# Side-chain replacements in a minibinder against an Rv2179c-like protein

A tryptophan on a helix, with an aspartate and a methionine close by, was the landmark of this site, which also took in neighboring loops and a short stretch of strand. The target was a 3'-5' exoribonuclease Rv2179c-like domain-containing protein from Betaproteobacteria, and its partner was a 76-residue minibinder. Every structure and every effect on binding was computed, and none was measured.

Target sequence: MVSLLFFDCEFTDLSSSASLISAGFITQSGDSFYAELSDYEEASCNDFVKATVLPLLSSPAISTADFLSALTDWLSSRGEDFMFIADSDWDQMILTKTFVSVGMTIPKNWRFQKAPDNFASGMQRNLFNDEIAAFFLRHRDQKQHHALTDACAIRSAYLRAASGY

Starting binder: NPNEKYGGYTRAEIAEKLEAAIAELTAEAEEAAEDGDPAREKYLKQRAKMAIIMFEMVKAGLLTDEQYDKIMRFLQ

Folding the sequences together gives this model.
């Protein structure tokens, strides 16, 4: 059985030196994990990130190594094989880069998909995009570019798109 | 292992393909700028940055078979 996991990463910029700022993960059943990292440099953040991502941070930051250990431990009781679902290829790439930065490899039982591209039907892809917009209209007290909020939006949109068959 | 292959290519060969892709994407982005096409320029620059990250990760030697497969699809 492959367990679905919806996630979003916020990172300093779109460059070769990009580093992870925060990450949010939510299971299909609604269990969530959220972390803010201490190892990025604020000076490395582009103007968009400084204006939209950094103001939303509110949790005590943890090291990269502690984040990866905590994430792996959190998943250990939540399934054996995981399909990680994000709305951009950057999320998987930055998560992978984060593992590599401390000399680690992504676990082999983790697989990755980019939504909504994974849906064959144009109707399903439209339902996904419609639900992303609707999610933020329903949750006006929650802000785009918070990693857990964005992961929750992706979960809602994916489940709506999948059910629309 | 320098002799291990991923989709028929060694790590060194994949790194060479990524290096070539970086040069090509950079040149195409410059052409897009000359053509006055800022959307295409931005897209090509972002793909070049992805290729640079992939290049560094391939050199580190810590990627899975699935990740090499994604890199090979990116290069198509």
């Amino acid at each position: 059985m492959v367990s679905l996991l919806f996630f979003d990463c916020e990172f300093t910029d779109l460059s070769s030196s990009a580093s992870l700022i925060s990450a949010g993960f939510i299971t299909q059943s609604g269990d969530s994990f959220y972390a803010e990292l201490s190892d990025y440099e604020e000076a490395s953040c582009n103007d968009f990130v400084k204006a939209t991502v950094l103001p939303l941070l509110s949790s005590p930051a943890i090291s990269t190594a502690d984040f990866l250990s905590a994430l792996t431990d959190w998943l250990s009781s939540r399934g054996e094989d995981f399909m990680f679902i994000a709305d951009s290829d950057w999320d998987q790439m930055i998560l992978t880069k984060t593992f590599v930065s401390v000399g680690m490899t992504i676990p082999k039982n983790w697989r990755f998909q980019k939504a909504p591209d994974n849906f064959a039907s144009g109707m399903q892809r439209n339902l996904f995009n419609d639900e992303i917009a609707a999610f933020f209209l329903r949750h006006r007290d929650q802000k785009q570019h918070h990693a857990l909020t964005d992961a929750c939006a992706i979960r809602s949109a994916y489940l709506r798109a999948a059910s629309g068959y | 292992n320098p002799n291990e292959k991923y989709g028929g290519y060694t790590r060194a060969e994949i790194a060479e393909k990524l290096e070539a892709a970086i040069a090509e994407l950079t040149a195409e982005a410059e052409e897009a700028a000359e053509d006055g096409d800022p959307a295409r320029e931005k897209y090509l620059k972002q793909r070049a940055k992805m290729a640079i990250i992939m290049f560094e990760m391939v050199k580190a030697g810590l990627l899975t078979d699935e990740q090499y497969d994604k890199i090979m699809r990116f290069l198509q």

The binder met the target with its second helix, its third helix and the loop between them. Each candidate was made from, and compared with, the best design so far, called the incumbent.

1. The first candidate carried M57Q, in the binder's second helix, where methionine had rested against the target's Thr96, Lys97 and Val100. It ranked lower and was set aside. No reliable pose emerged, but a polar amide probably suited the methyl and methylene groups of this patch poorly.

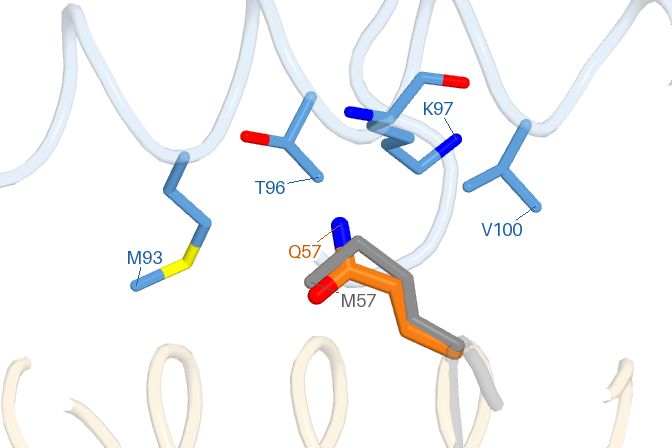
M57Q is overlaid on the incumbent's pose near target Thr96, Lys97 and Val100, with the old side chain gray, the new one orange and target residues blue. Here and below, any dashes link polar atoms that lie close in one sampled model; the text follows the consensus of the predictions, so the two can differ.

2. E66S shortened a third-helix glutamate that lay against target Arg111 and hydrogen-bonded to the backbone of Phe112. The calculation strongly disfavored it. The binder could not be placed with confidence, and serine was plausibly too short to reach the strand.

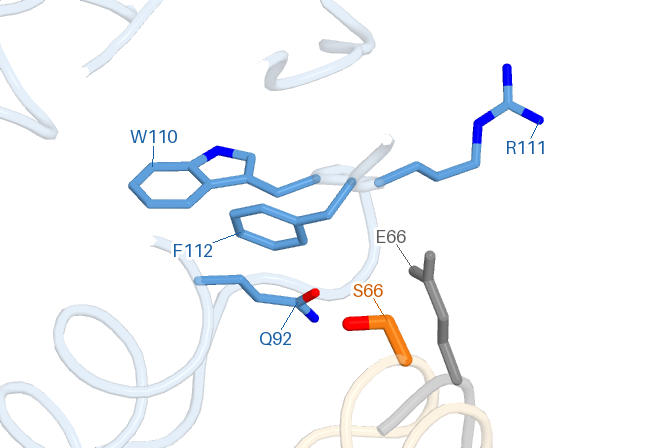
E66S is overlaid on the incumbent's pose beside target Trp110, Arg111 and Phe112.

3. K49Y, L62W and Q67I came together. The binder's Lys49 had touched target Ser15 and hydrogen-bonded to the Leu14 backbone; its Leu62 had covered Val100, Gly103 and Met104, with a backbone hydrogen bond to Thr105; and its Gln67 had bonded to Thr96 and touched Ile106. The combination was predicted to diminish binding. Tyrosine lay on target Ser15 and Ser16, tryptophan kept leucine's neighbors, and isoleucine only grazed Gln92. Losing the hydrogen bonds at these positions may have outweighed a new salt bridge from binder Lys70 to target Asp89.

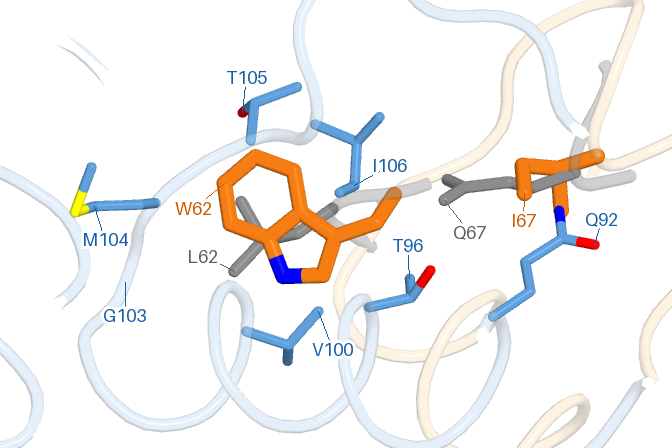
L62W and Q67I are shown with target Gln92, Thr96, Val100 and Gly103 through Ile106.

4. The next candidate combined A60G, T64S and E66A. Binder Ala60 had only brushed target Val100, and binder Thr64 had skimmed Thr105, Ile106 and Lys108, while the glutamate held the strand. It ranked far lower, with no dependable pose. Shortening the glutamate was a likely cause, given E66S, though glycine could also have loosened the second helix.

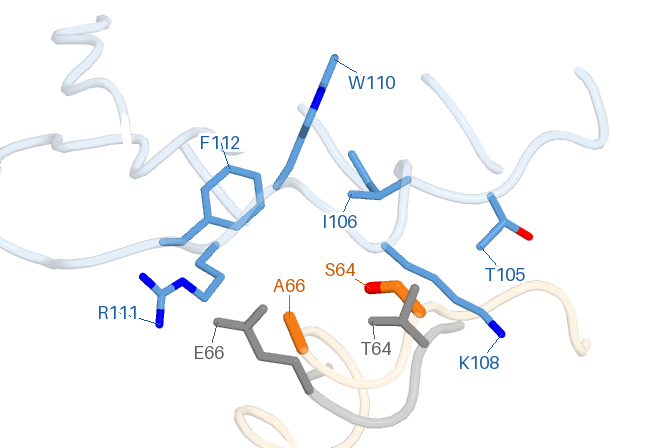
E66A and T64S are overlaid on the incumbent's pose near target Thr105, Lys108, Arg111 and Phe112.

5. L63P altered a loop leucine that made only glancing contact with target Thr96, Val100 and Thr105. Predicted binding fell sharply, and the complex was left uncertain. Such light contacts did not explain the loss; proline may have distorted the loop or removed packing within the binder.

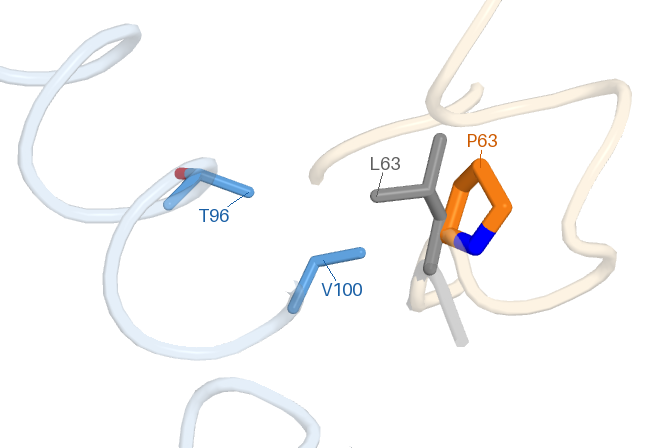
L63P is overlaid on the incumbent's pose next to target Thr96 and Val100.

6. L62Y replaced the neighboring leucine, which sat on target Val100, Gly103 and Met104 and bonded through its backbone to Thr105. This candidate was heavily disfavored by the calculation. Its placement was unreliable, but a rigid aromatic ring perhaps fitted badly where the two chains ran close together.

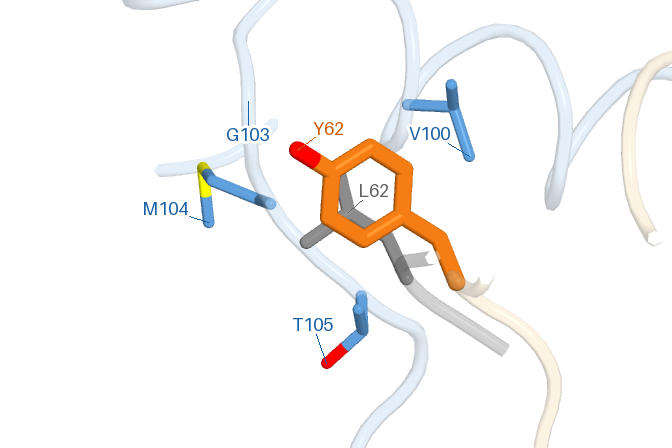
L62Y is shown with target Val100, Gly103, Met104 and Thr105.

7. K49M, L62M and E66S changed the binder residues facing, respectively, the target's Leu14 and Ser15, the patch around Gly103, and the strand. The candidate ranked below the incumbent. Binder Met49 touched target Ser15 and Ser16, binder Met62 lacked the Val100 contact and Thr105 bond, and the serine scarcely reached Trp110 and Arg111. Lost hydrogen bonds probably contributed, although the contacts did not explain why E66S alone had fared worse.

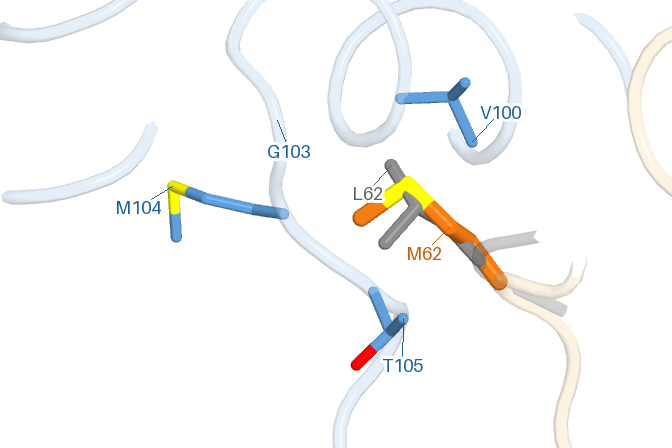
L62M is shown against target Val100, Gly103, Met104 and Thr105.

8. L63R put a charge in place of the loop leucine that skimmed target Thr96, Val100 and Thr105. It was predicted to diminish binding greatly, and gave no trustworthy pose. Together with the proline result, this suggested that leucine helped shape the binder's loop.

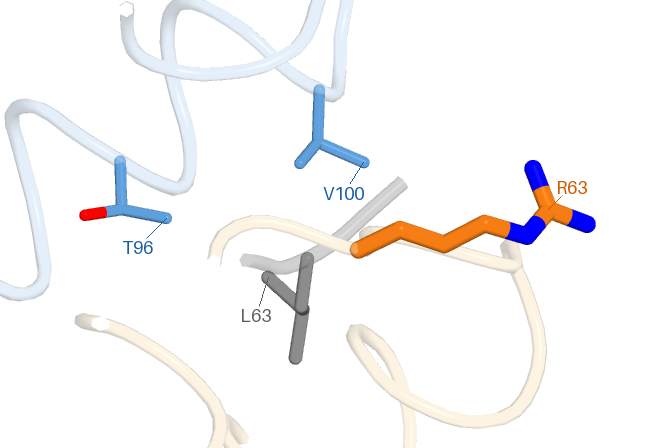
L63R is overlaid on the incumbent's pose near target Thr96 and Val100.

9. Q46I, A60I and E66V introduced three branched, nonpolar side chains. The glutamine had lightly touched target Leu14 and Trp90, the alanine had grazed Val100, and the glutamate had engaged Arg111 and Phe112. The candidate ranked much lower, so the starting design remained the incumbent. Without a credible pose the cause was unclear, though valine, like serine and alanine, may have lacked reach.

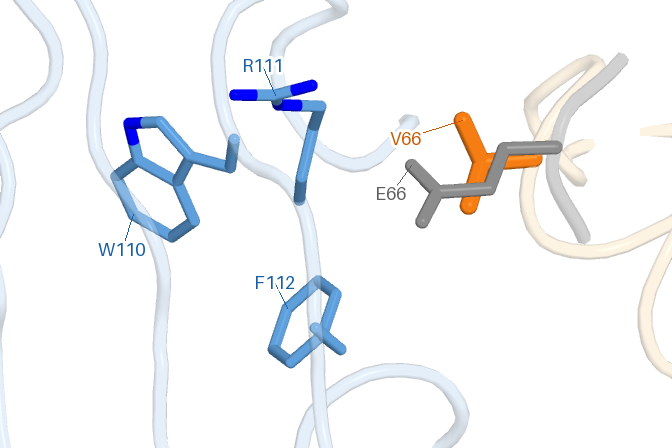
E66V is overlaid on the incumbent's pose beside target Trp110, Arg111 and Phe112.

10. K70F exchanged a third-helix lysine that leaned on target Gln92 and hydrogen-bonded to the Phe112 backbone. This replacement was predicted to boost binding greatly, and the candidate became the incumbent. Phenylalanine gave up that bond and packed against target Asp89 and Gln92, while binder Gln67 went from hydrogen bonding to packing at target Thr96. The flat ring probably covered this face of the target helix better than a flexible, charged chain.

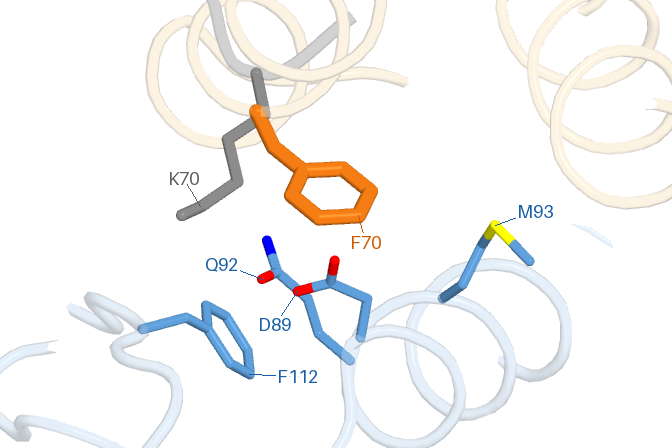
K70F is shown with target Asp89, Gln92, Met93 and Phe112.

11. With K70F in place, the next candidate added K49Q, M50R and E66L. The lysine had touched target Ser15, the methionine had nestled among Asp89, Trp90 and Met93, and the glutamate now had a salt bridge to Arg111 besides its Phe112 bond. The calculation disfavored the set by a wide margin and settled on no pose. Burying arginine beside the tryptophan could have been costly, as could losing the glutamate's polar contacts.

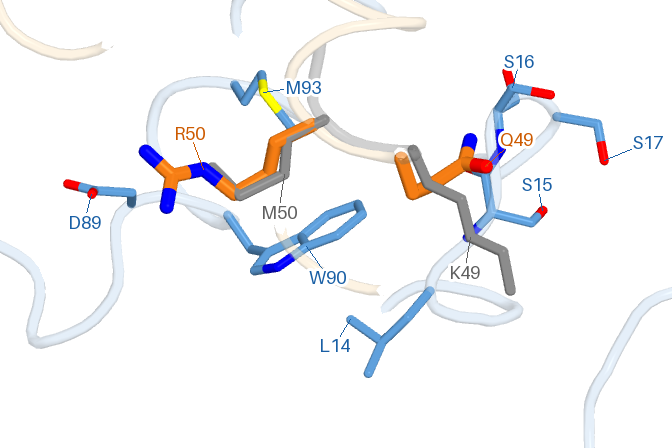
M50R and K49Q are overlaid on the incumbent's pose near target Leu14, Ser15, Asp89, Trp90 and Met93.

12. L62M was then made alone, at the leucine covering target Val100, Gly103 and Met104. It ranked lower and was not kept. Methionine preserved the backbone bond to target Thr105 but again missed Val100, suggesting that leucine's compact, branched shape fitted this spot better.

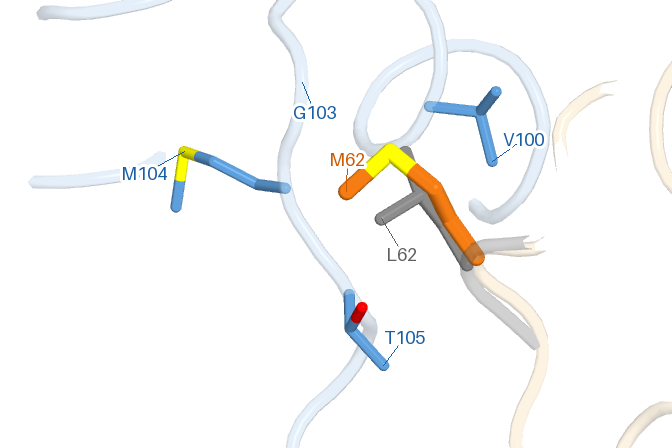
L62M is shown among target Val100, Gly103, Met104 and Thr105.

13. F55H, M57L and E66Y followed. The phenylalanine had no lasting target contact, the methionine lay on Thr96, Lys97 and Val100, and the glutamate held Arg111 and Phe112. The calculation favored this candidate, and all three replacements passed into the incumbent. Histidine made no consistent contact, leucine kept methionine's partners, and tyrosine lost the salt bridge but packed on both strand residues, retaining a hydrogen bond to the Phe112 backbone. Elsewhere, binder Glu56 paired with target Lys97 and binder Gln67 regained its Thr96 bond, while some packing was lost. Broader coverage of the strand may have helped, but no replacement could be credited individually.

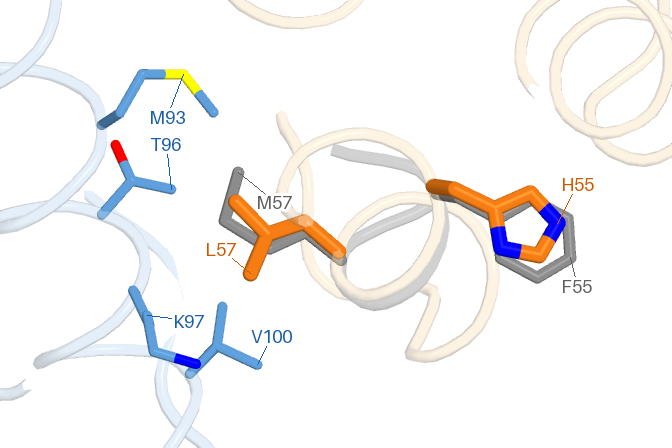
M57L and F55H are shown with target Met93, Thr96, Lys97 and Val100.

14. I53A, L63P and F70R were applied together. The isoleucine had contacted target Ser16, Trp90 and Met93, the leucine had brushed Thr96 and Thr105, and the phenylalanine now rested on Asp89 and Met93. The candidate ranked far below the incumbent and had no convincing pose. Proline had already been damaging alone, and removing two nonpolar contacts probably added to the cost.

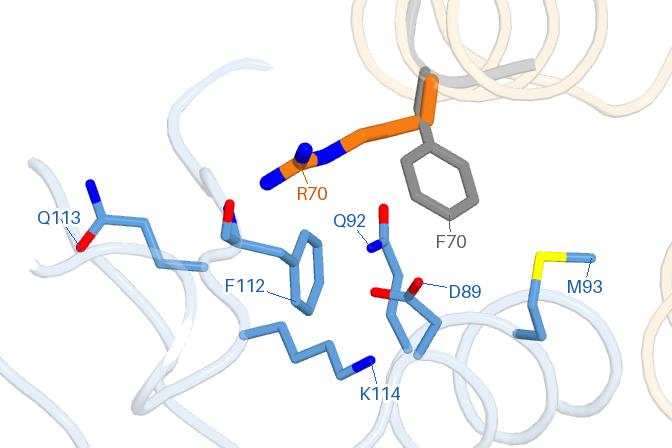
F70R is overlaid on the incumbent's pose near target Asp89, Gln92, Met93 and Phe112.

15. I52M, Y66A and F70E replaced an isoleucine on target Ser16, the tyrosine on Arg111 and Phe112, and the phenylalanine on Asp89 and Met93. Binding was predicted to diminish. Methionine kept the Ser16 contact, alanine hardly reached Arg111, and glutamate hydrogen-bonded to target Gln92. That bond apparently could not make up for the loss of both rings.

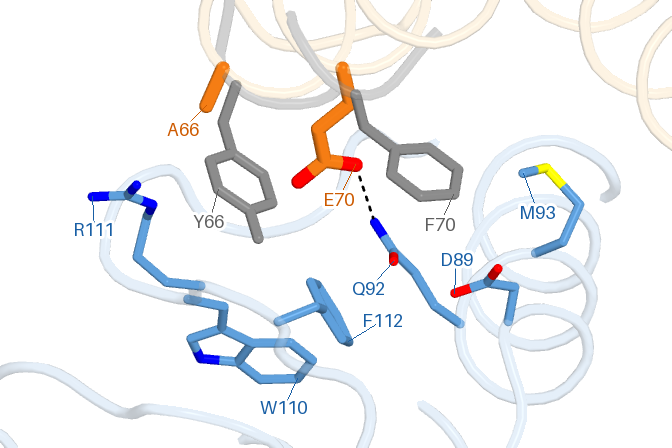
Y66A and F70E are shown with target Asp89, Gln92, Met93, Arg111 and Phe112.

The best design overall was candidate 13, which carried F55H, M57L, E66Y and K70F. It ranked far higher than the start, and its interface was predicted with confidence.

Final binder: NPNEKYGGYTRAEIAEKLEAAIAELTAEAEEAAEDGDPAREKYLKQRAKMAIIMHELVKAGLLTDYQYDFIMRFLQ

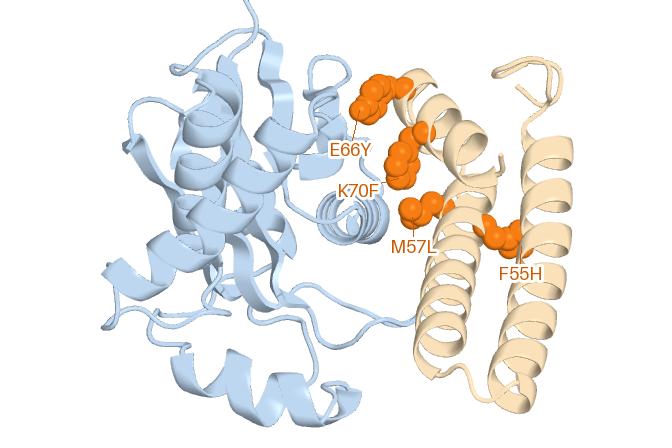
The final complex is shown with the target pale blue, the binder pale orange and the side chains that differ from the start as orange spheres.

What, then, did this target want? The predictions favored a nonpolar face on the binder's second helix, with Met50 and Ile53 against target Trp90 and Met93, and leucine or methionine at position 57 against Val100. In the binder's loop, they preferred leucine at both 62 and 63. On the third helix, the clearest preference was for phenylalanine at 70, accompanied by a long, hydrogen-bonding tyrosine or glutamate at 66 to reach the target's strand. Binder Lys49, Glu56 and Gln67 supplied polar links to target Leu14, Lys97 and Thr96, though none was tested alone. The predictions argued against short side chains at 66, glutamine at 57, aromatic residues or methionine at 62, and proline or arginine at 63. They also disfavored charge at 70 and, on the evidence of one combined candidate, arginine at 50.